A phenylalanine on one of the target's strands sat in the middle of this site, forming a nonpolar patch with nearby leucine, valine and proline side chains. The target was a putative Se/S carrier protein-like domain-containing protein from Treponema, possibly just one domain of it, and the binder was an 87-residue helical minibinder. All structures and effects on binding here were computed, and none was measured in an experiment.

Target sequence: MNYIITFGTTTAAIQCDSMIKADPINAKLVPIPGFLKAGCGFACLFQNAQKEEVESWIGKNNISYETLIEVIYENGLISPKA

Starting binder: MSLERLEELFDKAIETATKEDFRDFMMGLYDLDGEEMIKAMAIYKDRIADRLLSSSKSHEDKRAMFEFLIENGFPSLREAYRAFLAQ

Co-folded model of the target and the binder:
């Protein structure tokens, strides 16, 4: 499964990116997909993970985020899951 | 991903105005370190608008690329897109 979290500020997004380096998970910072609205225009994409893994990592690392949603990630494109 | 290679991908994407080439450019952006990607996005958002509007590609090709980019990482292009549609 693939998940996105959104951020209220660019500072929160940068902090999340730092935590990916410090406590590695299969995730990367991406521009917010067009079907979402967020305060800063950036999001974090978690790839090939279970929802529980993502939630555990977020909690362990005290990540400040607004929403967590499942997405489809294919051919470099992020799209909504029905 | 080097900044020189990213610029090459950008130039090709503008020249061809295809989803495939813009996807390659965007995957190059996503391959940057997070702070580099944020900086690059700020630089490219204005350049995309200028280059697409001044391109010799057809109106339909430009419309399709604006829509694709807005949906895929460049929602800030909506204002330029509205101006393009008003022409």
């Amino acid at each position: 499964m693939n998940y996105i979290i959104t951020f209220g500020t660019t500072t929160a997004a940068i902090q999340c990116d730092s935590m990916i380096k410090a406590d590695p998970i299969n995730a990367k910072l991406v521009p917010i997909p067009g079907f979402l609205k967020a305060g800063c225009g950036f999001a974090c994409l978690f790839q090939n993970a279970q929802k529980e893994e993502v939630e555990s990592w977020i909690g362990k690392n005290n990540i400040s985020y607004e929403t967590l949603i499942e997405v489809i990630y294919e051919n470099g494109l992020i799209s909504p899951k029905a | 991903m080097s900044l020189e290679r990213l610029e090459e991908l950008f130039d090709k994407a503008i020249e061809t105005a295809t989803k495939e080439d813009f996807r390659d450019f965007m995957m190059g952006l996503y391959d940057l370190d997070g702070e580099e990607m944020i900086k690059a996005m700020a630089i490219y958002k204005d350049r995309i608008a200028d280059r697409l509007l001044s391109s010799s590609k057809s109106h339909e090709d430009k419309r399709a690329m604006f829509e694709f980019l807005i949906e895929n990482g460049f929602p800030s292009l909506r204002e330029a897109y509205r101006a393009f549609l008003a022409q």

Each variant was made from the best design so far, called the baseline, and compared with it. The first substitution was R23W in binder helix 2, where Arg23 hydrogen-bonded to the backbone of target Asn75 and lay against Asn75 and Leu77. The variant scored below the baseline. No reliable bound structure emerged, so I could only infer that the rigid indole was a poor substitute for a long, flexible hydrogen-bond donor.

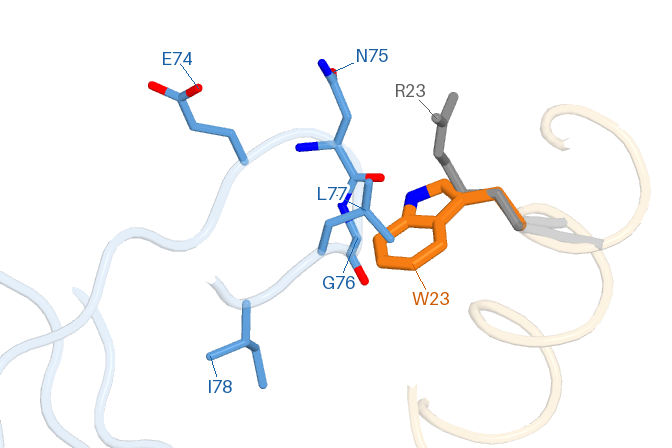
R23W laid onto the earlier design's pose near target Asn75, Gly76 and Leu77, with the old side chain gray, the new one orange and target residues blue. Dashes in these pictures mark polar contacts in a single prediction; the description keeps to bonds found in a majority of the models.

Y30Q, further along helix 2, replaced a tyrosine that rested on target Pro31. Predicted affinity was higher, and this became the baseline. Gln30 touched target Val30 and Gly76 and hydrogen-bonded to Tyr73 and the Gly76 backbone, while binder Met27 gained contact with target Asn75. The amide probably satisfied polar partners that the tyrosine had left unused.

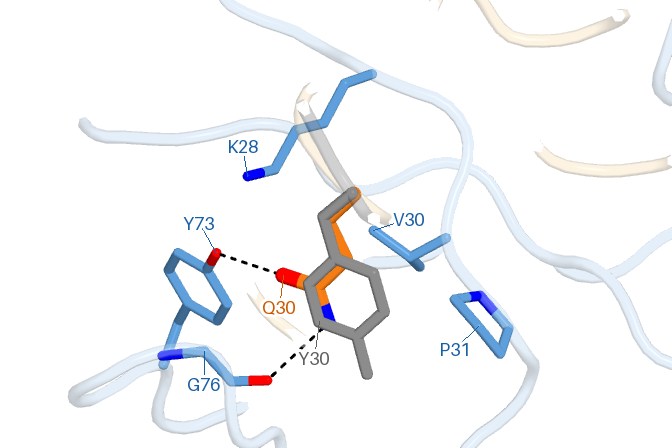
Y30Q with target Val30, Pro31, Tyr73 and Gly76.

In helix 3, I38A shortened an isoleucine that contacted target Thr10, Ile14, Leu29 and Phe42. It underperformed in silico. Alanine reached only Phe42, and binder Met27 lost its contact with target Asn75. A methyl group was likely too small to fill this mostly nonpolar space between the target's helix and strands.

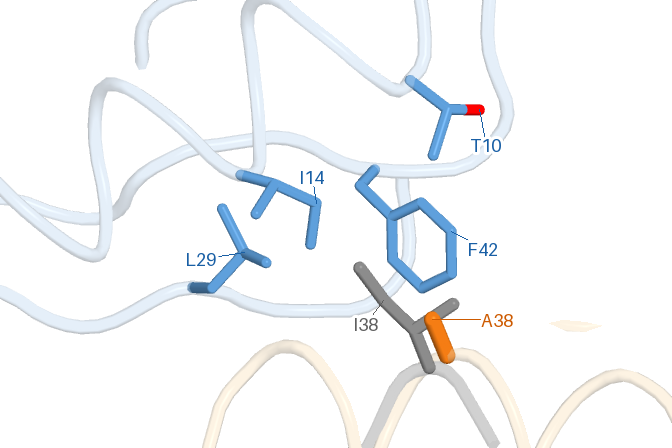
I38A with target Thr10, Ile14, Leu29 and Phe42.

Q30F and E71D came together, changing the glutamine bonded to target Tyr73 and Gly76 and a helix 4 glutamate whose backbone paired with that of target Gly34. The variant ranked far worse and could not be placed with confidence. Phenylalanine cannot make the amide's hydrogen bonds, a plausible cause, although the shorter aspartate may also have contributed.

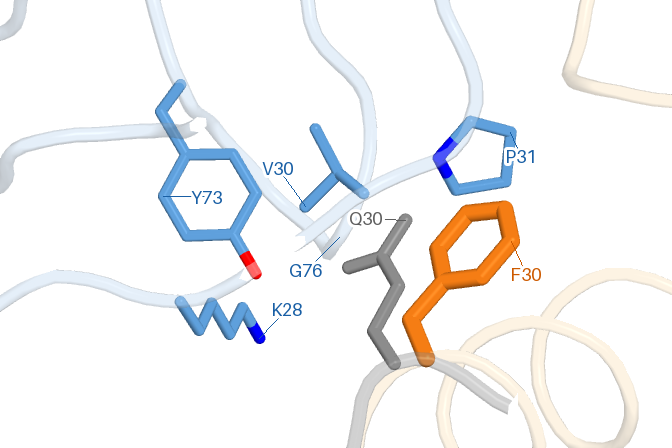
Q30F with target Val30, Tyr73 and Gly76.

Another pair, M27H and I38F, altered the methionine lying on target Asn75 and Gly76 and the isoleucine nestled against target Ile14, Leu29 and Phe42. Predicted affinity was far lower. The binding geometry was uncertain. A phenyl ring might have crowded the space around position 38, but its effect could not be separated from the histidine's.

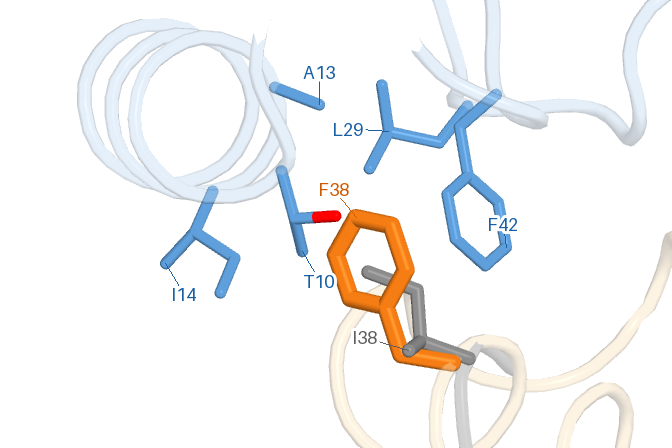
I38F with target Thr10, Ala13, Ile14, Leu29 and Phe42.

F74L changed a binder loop residue that had no consistent contact with the target. It was predicted to diminish binding. Leucine made no lasting contact either, but binder Phe68 lost target Leu77, while binder Pro75 reached target Ile32 and binder Arg78 bonded to the target's Gly34 backbone. This suggested that Phe74 helped position its neighbors.

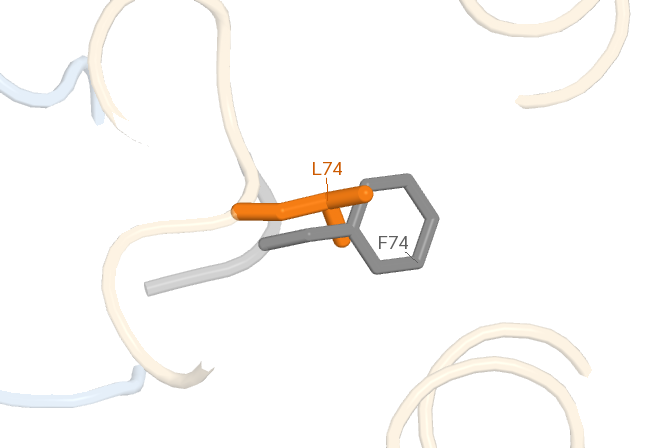
F74L, with no target residue close enough to be drawn.

Q30V with F68S removed both the amide facing target Tyr73 and Gly76 and the helix 4 ring resting on target Leu77. The combination ranked worse. Val30 touched target Lys28 and bonded to it through its own backbone, Ser68 made no steady contact, and binder Arg23 and Met27 lost packing around target Asn75. Either substitution could have loosened this side of the interface.

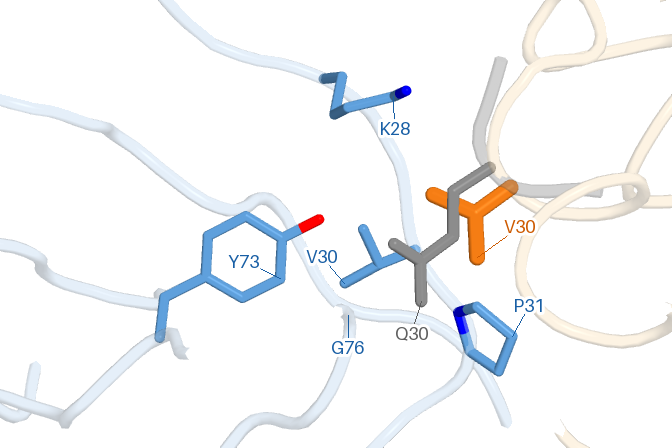
Q30V with target Lys28, Val30, Tyr73 and Gly76.

N72I put a nonpolar side chain where a loop asparagine touched target Leu77. This variant scored below the baseline. Ile72 still met Leu77, but binder Phe68 no longer did, and binder Pro75 and Arg78 gained the same contacts as with F74L. In both variants the loop seemed to have shifted, with the added contacts failing to compensate.

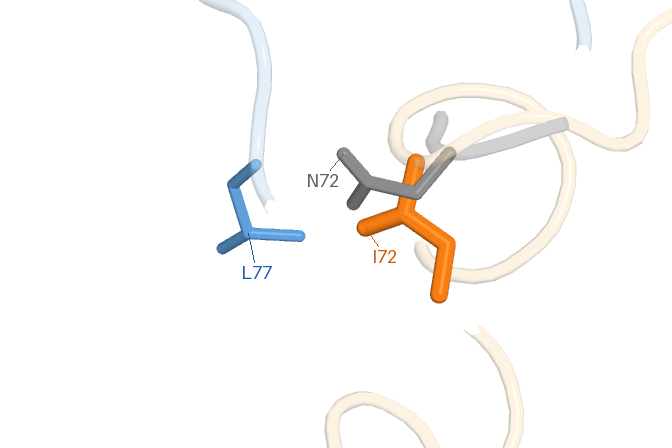
N72I beside target Leu77.

M37Q changed the helix 3 methionine that spanned target Leu29, Val30, Pro31 and Phe42. Predicted affinity was essentially unchanged, and the methionine stayed. Glutamine kept the Phe42 contact and hydrogen-bonded to the Leu29 backbone, so a similarly slender side chain apparently traded packing for a polar interaction at little cost.

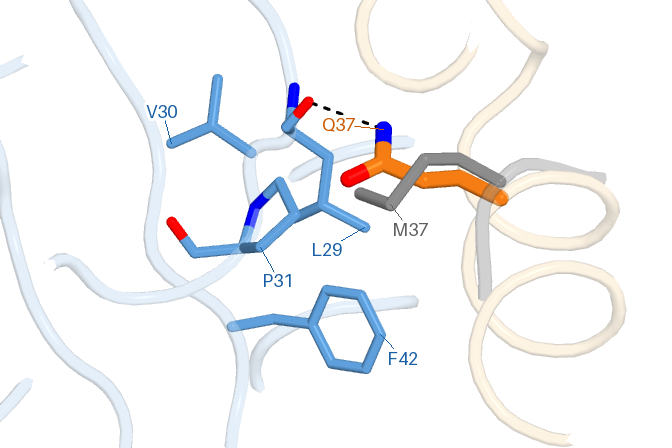
M37Q with target Leu29, Val30, Pro31 and Phe42.

I70T, in helix 4, replaced a residue that only grazed target Gly34. It underperformed in silico. Threonine was just as marginal there, and the contacts did not explain the result.

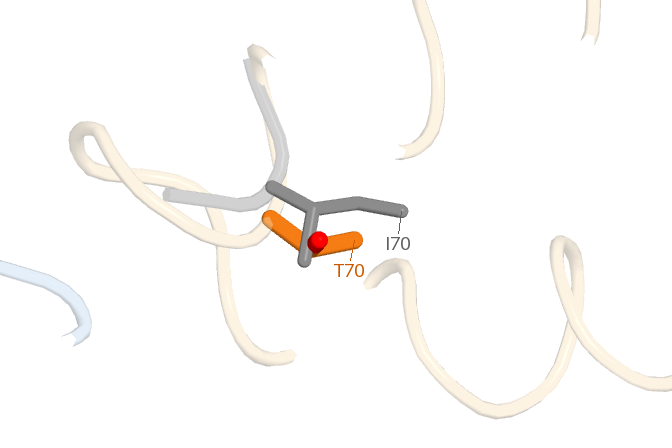
I70T, with no target residue near enough to be shown.

I38L and G73L were tried together. Binder Ile38 sat against target Thr10, Ile14, Leu29 and Phe42, and the loop residue Gly73 lightly brushed target Pro31 and Ile32. The pair scored far below the baseline and gave no trustworthy bound model. Different branching at 38, a side chain in place of glycine at 73, or both could have spoiled the fit.

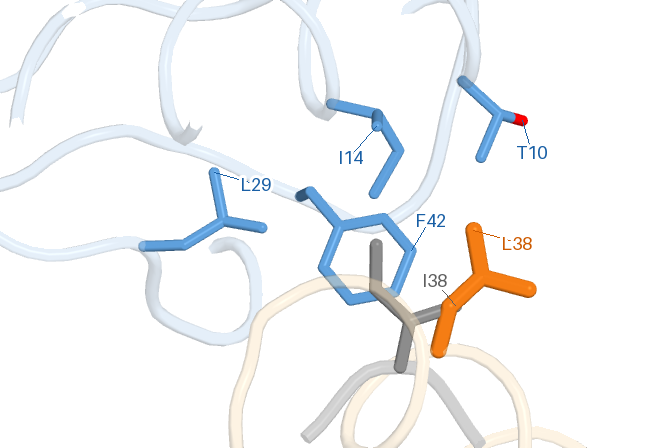
I38L with target Thr10, Ile14, Leu29 and Phe42.

M27E and L85N changed the methionine on target Asn75 and Gly76 and a helix 5 leucine with no regular target partner. Predicted affinity was lower. Glu27 kept the same partners, Asn85 found none, and binder Gln30 added contact with target Pro31. The contacts offered no clear cause, though an unpaired charge or a less stable helix 5 was conceivable.

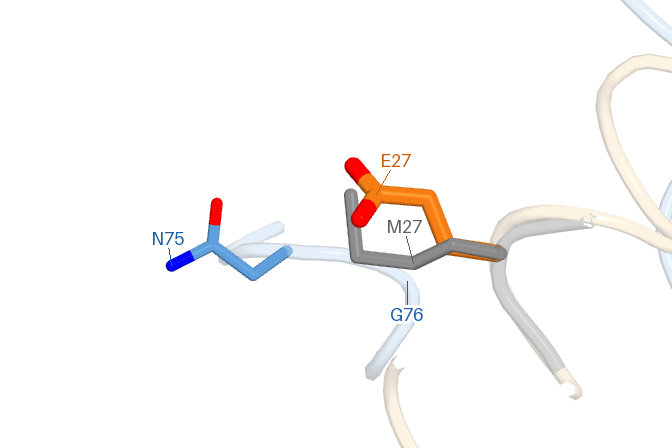
M27E with target Asn75 and Gly76.

M41H exchanged the helix 3 methionine that lay on target Pro31 and Phe42. The variant ranked far better and became the baseline. Histidine touched the same residues, so a change of partners could not account for the gain. Its flat, less flexible ring may have fitted more snugly against the proline and phenylalanine rings.

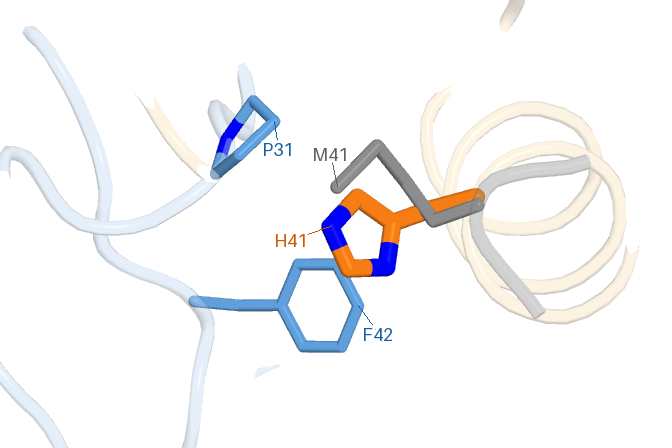
M41H with target Pro31 and Phe42.

G73H replaced the loop glycine, which in this baseline made a backbone-to-backbone hydrogen bond with target Ile32. The substitution was predicted to diminish binding. His73 leaned on target Pro31 and lost that bond, although binder Gln30 gained contact with target Lys28, and binder Pro75 and Arg78 with target Gly34. Glycine probably let the two backbones approach closely.

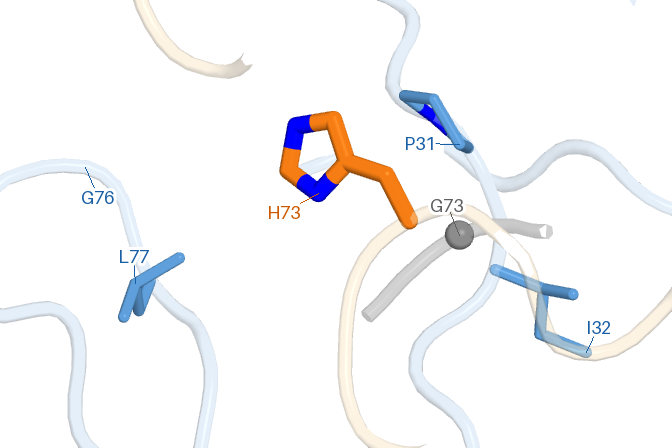
G73H with target Pro31, Ile32, Gly76 and Leu77.

M37F placed an aromatic ring where methionine covered target Leu29, Val30, Pro31 and Phe42. It underperformed by a wide margin in silico. All those contacts persisted, and binder Gln30 added one with target Pro31. Since glutamine had been tolerated here on the earlier baseline, bulk or rigidity seemed the likely problem.

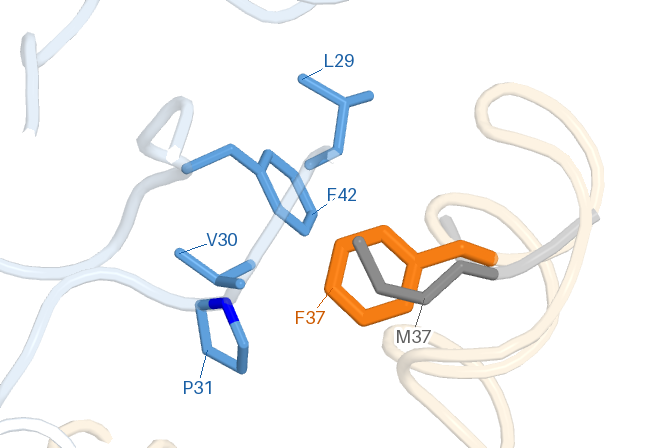
M37F with target Leu29, Val30, Pro31 and Phe42.

P75I changed a helix 5 proline that only just reached target Ile32. The variant scored about level with the baseline and was not kept. Isoleucine skimmed target Ile32, Gly34 and Leu36, presumably too lightly to matter.

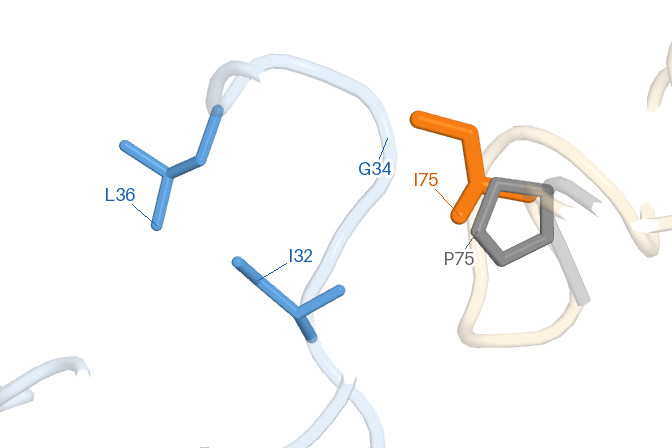
P75I with target Ile32, Gly34 and Leu36.

M26L in helix 2 and A83S in helix 5 altered two residues without persistent target contacts. Together they were predicted to boost binding, and both were kept. Leu26 grazed target Leu77, Ser83 still had no partner, and binder Pro75 settled onto target Ile32. A subtle adjustment of the binder's own packing was possible, but neither substitution could be credited alone.

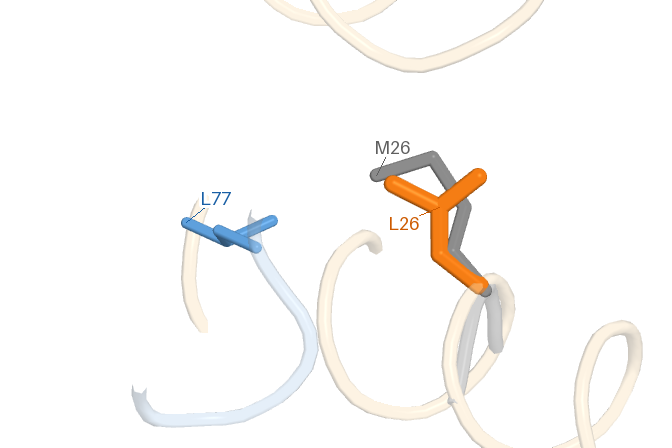
M26L beside target Leu77.

That variant was the best overall. It carried M26L, Y30Q, M41H and A83S, ranked far better than the starting design, and had a confidently predicted interface.

Final binder: MSLERLEELFDKAIETATKEDFRDFLMGLQDLDGEEMIKAHAIYKDRIADRLLSSSKSHEDKRAMFEFLIENGFPSLREAYRSFLAQ

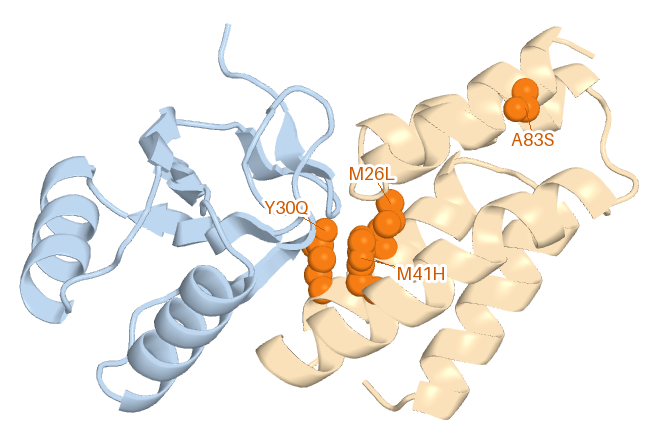
The final complex, with the target pale blue, the binder pale orange and side chains that differ from the start shown as orange spheres.

For this target, the predictions favored covering the patch around Leu29, Pro31 and Phe42 with carefully sized side chains from binder helix 3. That meant histidine at 41, isoleucine at 38, and a slender, flexible residue such as methionine or glutamine at 37. On helix 2 they favored glutamine at 30 for hydrogen bonds to target Tyr73 and Gly76, with binder Arg23 and Met27 lying along the target's Asn75 loop. The best model also kept binder Phe68 and Asn72 on target Leu77, paired the backbones of binder Glu71 and Gly73 with target Gly34 and Ile32, and retained an untested salt bridge from binder Asp33 to target Lys21.

The predictions argued against large aromatics at binder positions 23 and 37, alanine at 38, and the substitutions tried at 70 and 72 through 74, even where those residues hardly met the target. Extra contacts alone were a poor guide to predicted affinity, which appeared to depend more on side-chain shape and well-placed hydrogen bonds.